Design review of a nanobody against acylphosphatase

The target was an acylphosphatase from unclassified Rickettsiales, possibly a single domain of the protein.

Target sequence: MIRKRRNLKCTIFGKVQGVGFRAWVRKNAIKKNIYGWVMNNENGTVELEANGNDYELEGFLDDLKKGSFFSTVKKVEYKYIKFRKLDNFKIVTN

Starting nanobody, numbered sequentially along the chain: QVQLVESGGGLVQPGGSLRLSCAASGFTFSKYAGYWVRQAPGKGPEWLSHMSEDGSETKYTDSVKGRFTISRDNAKNTLYLQMNSLKPDDTAVYYCVADGPGPDGEIYWGQGTQVTVSS

Here is the predicted structure of the unmutated complex.
Amino acid sequence: MIRKRRNLKCTIFGKVQGVGFRAWVRKNAIKKNIYGWVMNNENGTVELEANGNDYELEGFLDDLKKGSFFSTVKKVEYKYIKFRKLDNFKIVTN
Amino acid sequence: QVQLVESGGGLVQPGGSLRLSCAASGFTFSKYAGYWVRQAPGKGPEWLSHMSEDGSETKYTDSVKGRFTISRDNAKNTLYLQMNSLKPDDTAVYYCVADGPGPDGEIYWGQGTQVTVSS
Repeated sequence: MIRKRRNLKCTIFGKVQGVGFRAWVRKNAIKKNIYGWVMNNENGTVELEANGNDYELEGFLDDLKKGSFFSTVKKVEYKYIKFRKLDNFKIVTN
Repeated sequence: QVQLVESGGGLVQPGGSLRLSCAASGFTFSKYAGYWVRQAPGKGPEWLSHMSEDGSETKYTDSVKGRFTISRDNAKNTLYLQMNSLKPDDTAVYYCVADGPGPDGEIYWGQGTQVTVSS
């Protein structure tokens, strides 16, 4: 049974900028075969879009809720959004 | 061009000490948090220590806490790692990493410096 790929949009609240979090997110995304991007927002949150199957995205979302050792994740807001093809997972900056 | 250049690695006996330096250029290092990350052969990267932009906050993983001390001199654009009581398990390539806040904050990695702890 081929698993359908979906897109997830997340906003991550806490101490998540300047703590190596984007690099940690990218590492976990690549490990789980997730495509997309992650960026720092001006308001101190981290925003990402992720494309993967249900297992990949569920595991990825669990990782995000735990956060990296140097980060403190207080909240992960997420929603499934319309499918679109995304590139290899990358860190986006202005 | 942005650079992070590590130095101070080498061969040392167990129980010895080394001081690593990381010279930053091409960006405003004082706006970036600093990290030390090591990678031993056949292992994934281990993020060892963090220091905030202004040097007011530090964190260490349990494996190095009490033995390693991170510091920075923003006037010299330099990050340091003082490594004491070195063990064979500390053998790795050590990387300096800078991580910036805000939407234009980059993540920069140095090329690494080899630390070998062996008798």

Nothing was measured in the laboratory, and every structure and binding effect described here is a computational prediction.

Step 1 made p.Pro103Arg in the nanobody's CDR3, where the proline rested against target Asn41 and Glu42 and formed a backbone-to-backbone hydrogen bond with Asn94. The variant ranked lower than the starting design. Arginine kept those contacts and also lay against Asn94, so the contacts did not explain the drop. Losing proline's rigidity may have mattered.

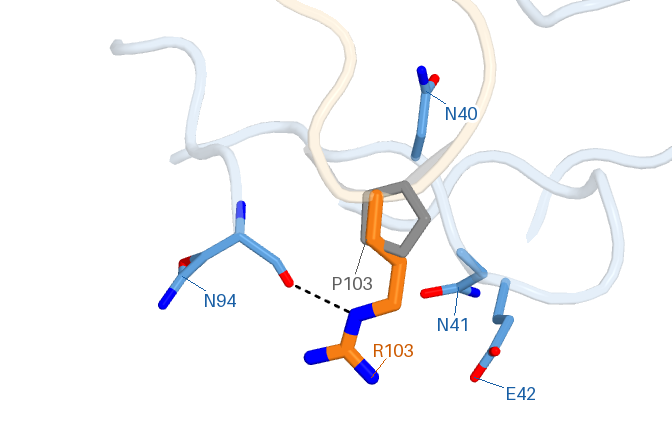
The p.Pro103Arg change near target Asn40, Asn41, Glu42 and Asn94, with the old side chain gray, the new one orange and target residues blue. These views use one predicted model apiece and draw its polar contacts as dashes; the text goes by what most predictions agree on, which may be fewer bonds.

Step 2, p.Glu57Tyr, replaced a CDR2 glutamate that formed a salt bridge with target Lys15. This change was expected to reduce affinity. Tyrosine still touched the lysine, but a bulky neutral ring was apparently a poor exchange for the charged partner in this design.

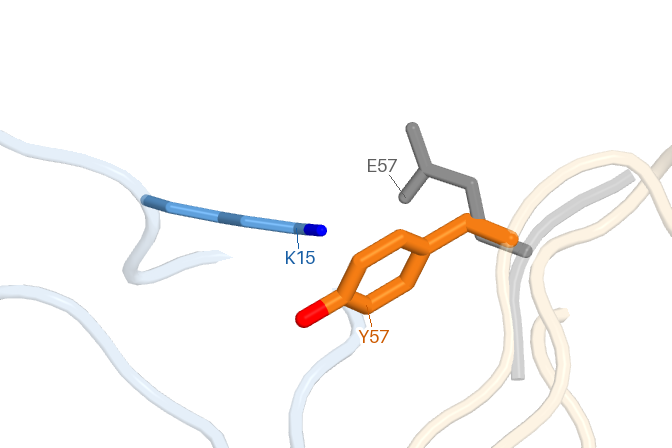
The p.Glu57Tyr change beside target Lys15.

Step 3 combined p.Gly100Asp/p.Gly102Tyr in CDR3. The backbone of Gly100 had hydrogen-bonded to target Arg22 and Asn40, and that of Gly102 to Gln17 and Asn40. The pair ranked far lower, and its placement on the target became uncertain. Glycine allows close approaches and unusual backbone angles, which added side chains may have prevented, although neither change could be blamed individually.

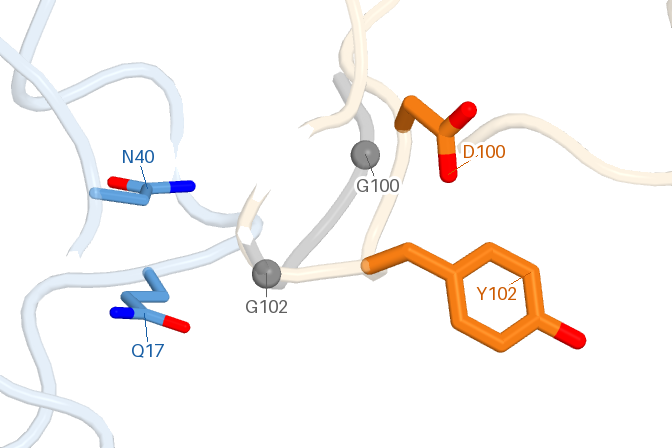
The p.Gly100Asp/p.Gly102Tyr changes with target Gln17 and Asn40.

In step 4, p.Pro103Tyr again replaced the proline that met target Asn41, Glu42 and Asn94. A large reduction in affinity was expected, and no reliable binding arrangement emerged. The loop may have been unable to accommodate a large aromatic ring in place of the compact proline.

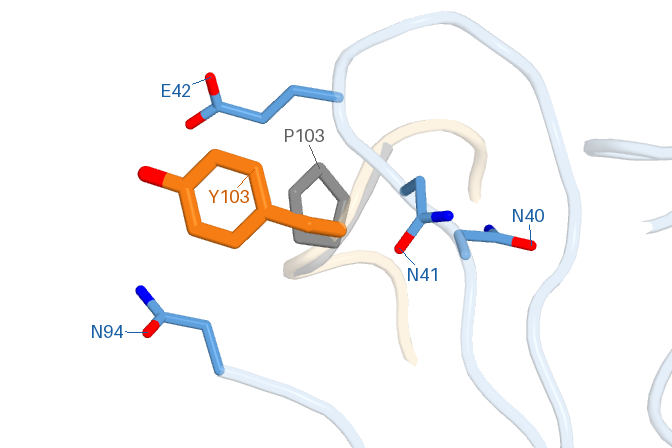
The p.Pro103Tyr change near target Asn40, Asn41, Glu42 and Asn94.

Step 5 introduced p.His50Trp/p.Pro103Arg. His50, in CDR2, had touched only target Phe70, while Pro103 had the contacts already described. Together the changes were expected to enhance affinity, and this became the best design so far. Trp50 reached across target Lys15, Val19 and Phe70 and hydrogen-bonded to the Gly18 backbone, while Arg103 behaved as in step 1. Since the arginine alone had ranked lower, the gain pointed to tryptophan, whose broad ring probably covered this largely nonpolar patch more fully.

Neighboring nanobody residues adjusted too. Ala33 met target Gly18, Trp47 met Lys27, and Lys59 gained a hydrogen bond to the Phe70 backbone. Nanobody Tyr35 lost its hydrogen bonds to the backbone of target Gly18 and Val19, along with its packing against Val19.

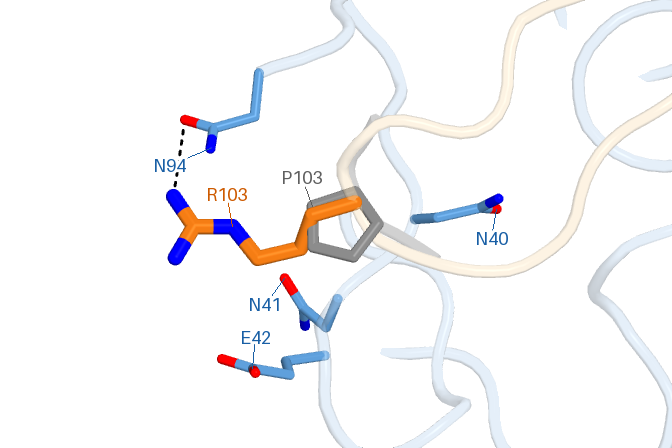
The p.Pro103Arg change from this step, near target Asn40, Asn41, Glu42 and Asn94.

Step 6 applied p.Arg103Tyr to that design, replacing the arginine that lay along target Asn41, Glu42 and Asn94. It ranked lower. Tyrosine touched Met39, Glu42 and Asn94, and nanobody Pro101 reached target Gln17, but the Asn41 contact and the backbone hydrogen bond to Asn94 disappeared. In keeping with step 4, the ring seemed to disturb how the loop sat.

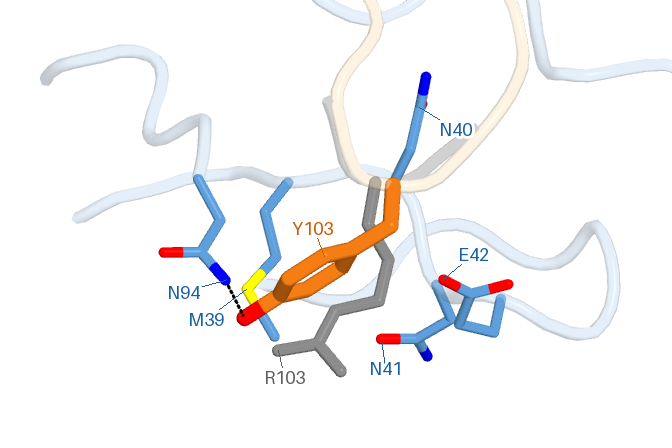
The p.Arg103Tyr change among target Met39, Asn40, Asn41, Glu42 and Asn94.

Step 7, p.Asp104Ser, altered a CDR3 residue that only grazed target Asn94. Expected affinity was essentially unchanged, and the change was not kept. Serine made only faint contact with Glu42 and Asn94, suggesting that this side chain contributed little to the interface.

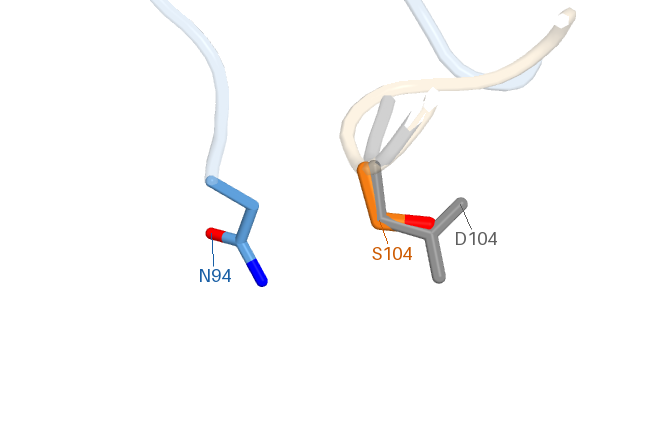
The p.Asp104Ser change beside target Asn94.

Step 8 made p.Asp99Arg in CDR3. The aspartate had rested on target Gly18, hydrogen-bonded to the Gly20 backbone and formed a salt bridge with Arg22. The variant ranked far lower than the best design so far and could not be placed with confidence. A carboxylate suits a site lined by backbone amides and an arginine, so a long, positive side chain probably both removed those attractions and introduced repulsion.

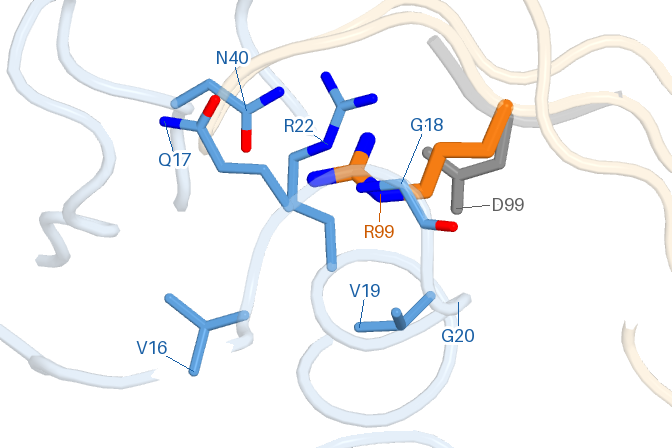
The p.Asp99Arg variant laid onto the earlier design's pose, with target Val16 through Gly20, Arg22 and Asn40.

Step 9 tried p.Asp99Tyr at the same contact with target Gly18, Gly20 and Arg22. This too was expected to reduce affinity greatly, and the modelled complex was unreliable. Because tyrosine is neutral, charge reversal could not be the whole explanation at this position. Bulk or the missing carboxylate remained plausible causes.

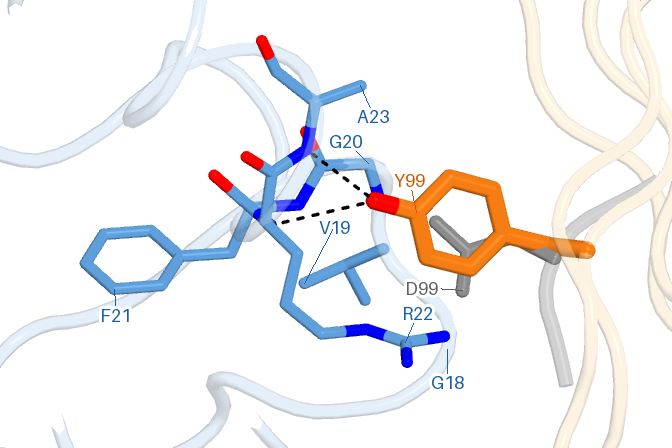
The p.Asp99Tyr change near target Gly18 through Ala23.

Step 10 paired p.Trp50His/p.Glu106Arg. Trp50 had spanned target Lys15, Gly18, Val19 and Phe70, and Glu106, in CDR3, had touched and hydrogen-bonded to Thr93. The combination ranked lower. His50 retained Phe70 and the Gly18 hydrogen bond but no longer reached Lys15 or Val19. Nanobody Tyr35 recovered its earlier contacts, while Trp47 and Lys59 lost those gained in step 5. Arg106 kept the Thr93 contacts and added a hydrogen bond to the Asn94 backbone. The smaller ring at position 50 was a likely cause, though the arginine's own effect was not isolated.

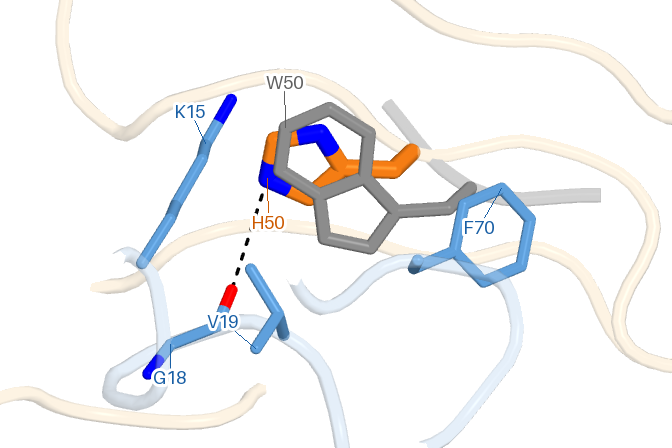
The p.Trp50His change with target Lys15, Gly18, Val19 and Phe70.

With p.Asp99Ala, step 11 trimmed away the carboxylate that engaged the target's Gly20 backbone and Arg22. Expected affinity fell sharply, again without a dependable binding arrangement. Alanine adds neither bulk nor positive charge, so the simplest reading of all the replacements at this position was that the aspartate itself anchored the interface.

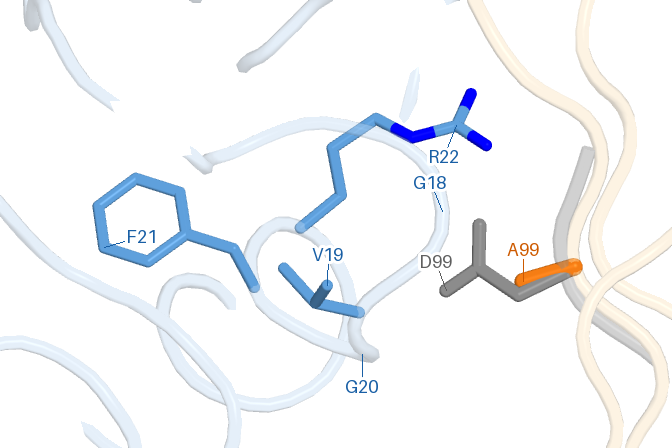
The p.Asp99Ala variant laid onto the earlier design's pose, with target Gly18 through Arg22.

Step 12, p.Arg103Asn, shortened the side chain lying against target Asn41, Glu42 and Asn94. It ranked about level with the best design so far, which was retained. Asparagine touched and hydrogen-bonded to Glu42 and preserved the backbone bond with Asn94. Arginine's length and charge therefore appeared dispensable.

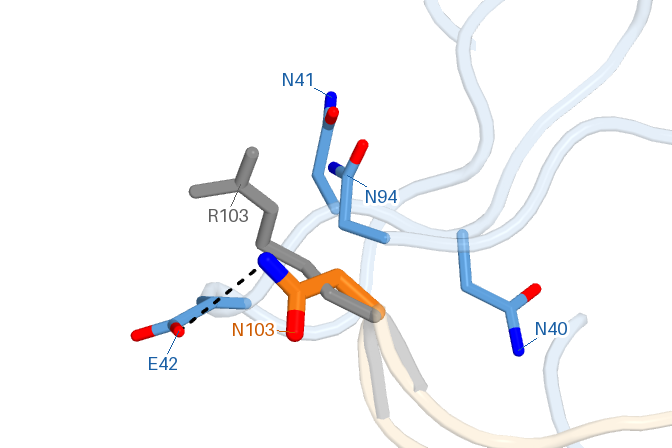
The p.Arg103Asn change near target Asn40, Asn41, Glu42 and Asn94.

Step 13 made p.Glu57Thr, replacing the salt-bridge partner of target Lys15. No appreciable change in affinity was expected, and the glutamate stayed. Threonine had no persistent contact with the target, so the salt bridge seemed to be worth little here. The drop in step 2 may have reflected tyrosine's bulk, or the bridge may have mattered more before Trp50 also reached Lys15.

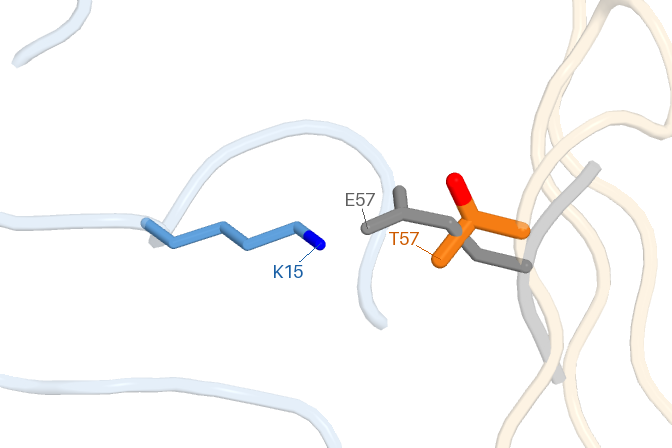
The p.Glu57Thr change beside target Lys15.

Step 14 introduced p.Gly100Arg where the nanobody's backbone hydrogen-bonded to target Arg22 and Asn40. The design ranked lower. Those bonds survived, and the arginine side chain found no partner. Nanobody Pro101 moved against target Gln17 and Gly18, while Ala33 lost Gly18. The contacts gave no clear cause, but a loop that favors glycine's freedom would fit both this result and step 3.

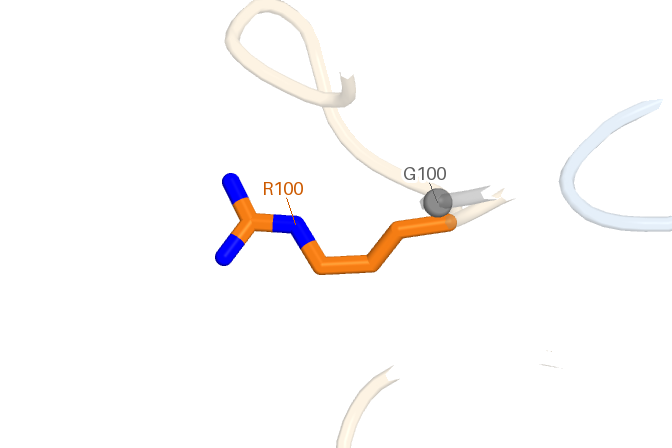
The p.Gly100Arg change, with no target residue close enough to be drawn.

Step 15 combined p.Tyr35Asp/p.Gly105Ala. Tyr35, in CDR1, had lain against target Gly20 and Phe70, and the backbone of Gly105, in CDR3, had hydrogen-bonded to Arg22. The pair was expected to reduce affinity substantially. Asp35 hardly reached Phe70, whereas Ala105 kept the backbone bond. Nanobody Asp99 gained a contact with target Gly20, but Ala33 lost Gly18 and Trp47 lost Lys27. Exchanging an aromatic ring for a charge beside a nonpolar surface was plausibly costly, although the alanine may also have contributed.

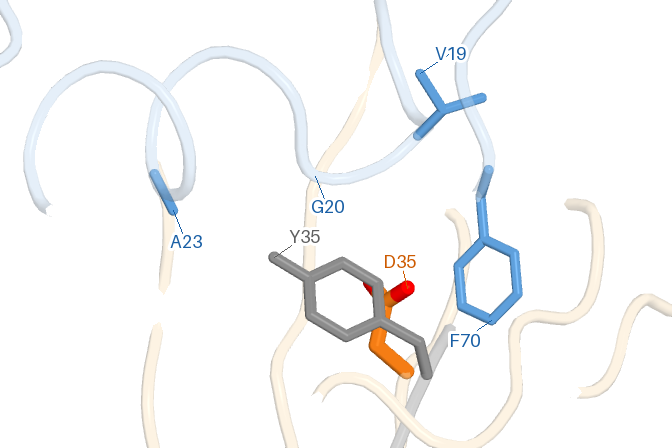
The p.Tyr35Asp change with target Val19, Gly20, Ala23 and Phe70.

Step 16, p.Tyr35Phe, removed just the hydroxyl from the ring that touched target Gly20 and Phe70. This ranked higher and became the best design so far. Phenylalanine kept both contacts and reached Val19. Nanobody Asp99 regained a hydrogen bond to the Val19 backbone, though Trp47 lost contact with target Lys27 and Phe70. The hydroxyl had given up hydrogen bonds when Trp50 arrived, so removing it probably relieved a poorly satisfied polar group and let the ring settle closer.

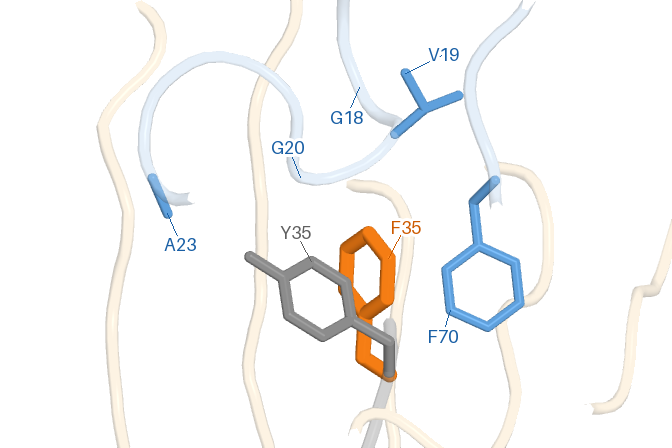
The p.Tyr35Phe change with target Gly18, Val19, Gly20, Ala23 and Phe70.

Step 17 applied p.Arg103Ile to the new design, in which the arginine touched target Asn41, Glu42 and Asn94 and hydrogen-bonded to the Asn94 backbone. The ranking was much the same, and the change was not adopted. Isoleucine lay against Glu42 and Asn94 and kept the backbone-to-backbone bond, while nanobody Pro101 reached target Gln17. As with asparagine, holding the backbone in place seemed to matter more than polarity.

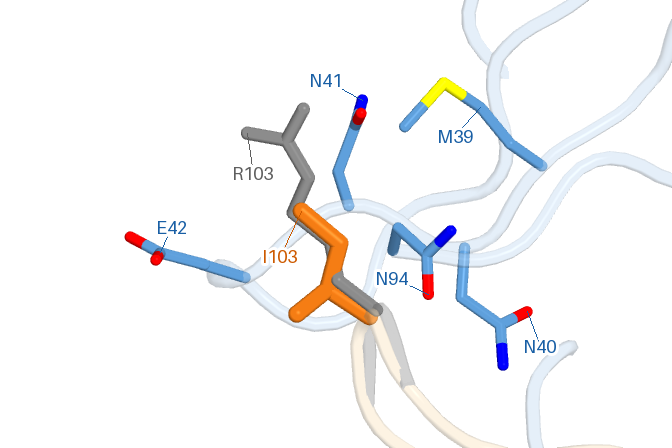
The p.Arg103Ile change among target Met39, Asn40, Asn41, Glu42 and Asn94.

The best design overall came from step 16 and carried p.Tyr35Phe/p.His50Trp/p.Pro103Arg. It ranked far higher than the starting nanobody, and its interface was predicted with confidence.

Final sequence: QVQLVESGGGLVQPGGSLRLSCAASGFTFSKYAGFWVRQAPGKGPEWLSWMSEDGSETKYTDSVKGRFTISRDNAKNTLYLQMNSLKPDDTAVYYCVADGPGRDGEIYWGQGTQVTVSS

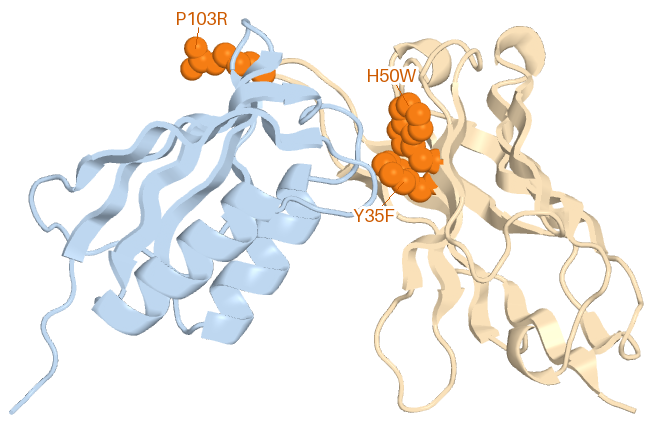
The whole final complex, with the target pale blue, the nanobody pale orange and the side chains that differ from the start as orange spheres.

Against this target, the predictions favored an acidic anchor beside an aromatic patch. Nanobody Asp99 supplied the anchor, binding the backbone of target Val19 and Gly20 and pairing with Arg22, and it tolerated none of the replacements tried. Around target Val19 and Phe70, the preferred residues were tryptophan at nanobody position 50 and, alongside it, phenylalanine at 35. The predictions also favored keeping the CDR3 glycines at 100, 102 and 105, whose backbones bonded to target Gln17, Arg22 and Asn40, although only Gly100 was tested alone.

Nanobody position 103 accepted arginine, asparagine or isoleucine about equally, all preserving the backbone bond to target Asn94, and the original proline outranked arginine in their only direct comparison. Serine at 104 and threonine at 57 made little difference. The choices to avoid, as modelled, were removing the carboxylate at 99, placing tyrosine at 57 or 103, putting arginine at 100 and, less certainly, introducing a charge at 35.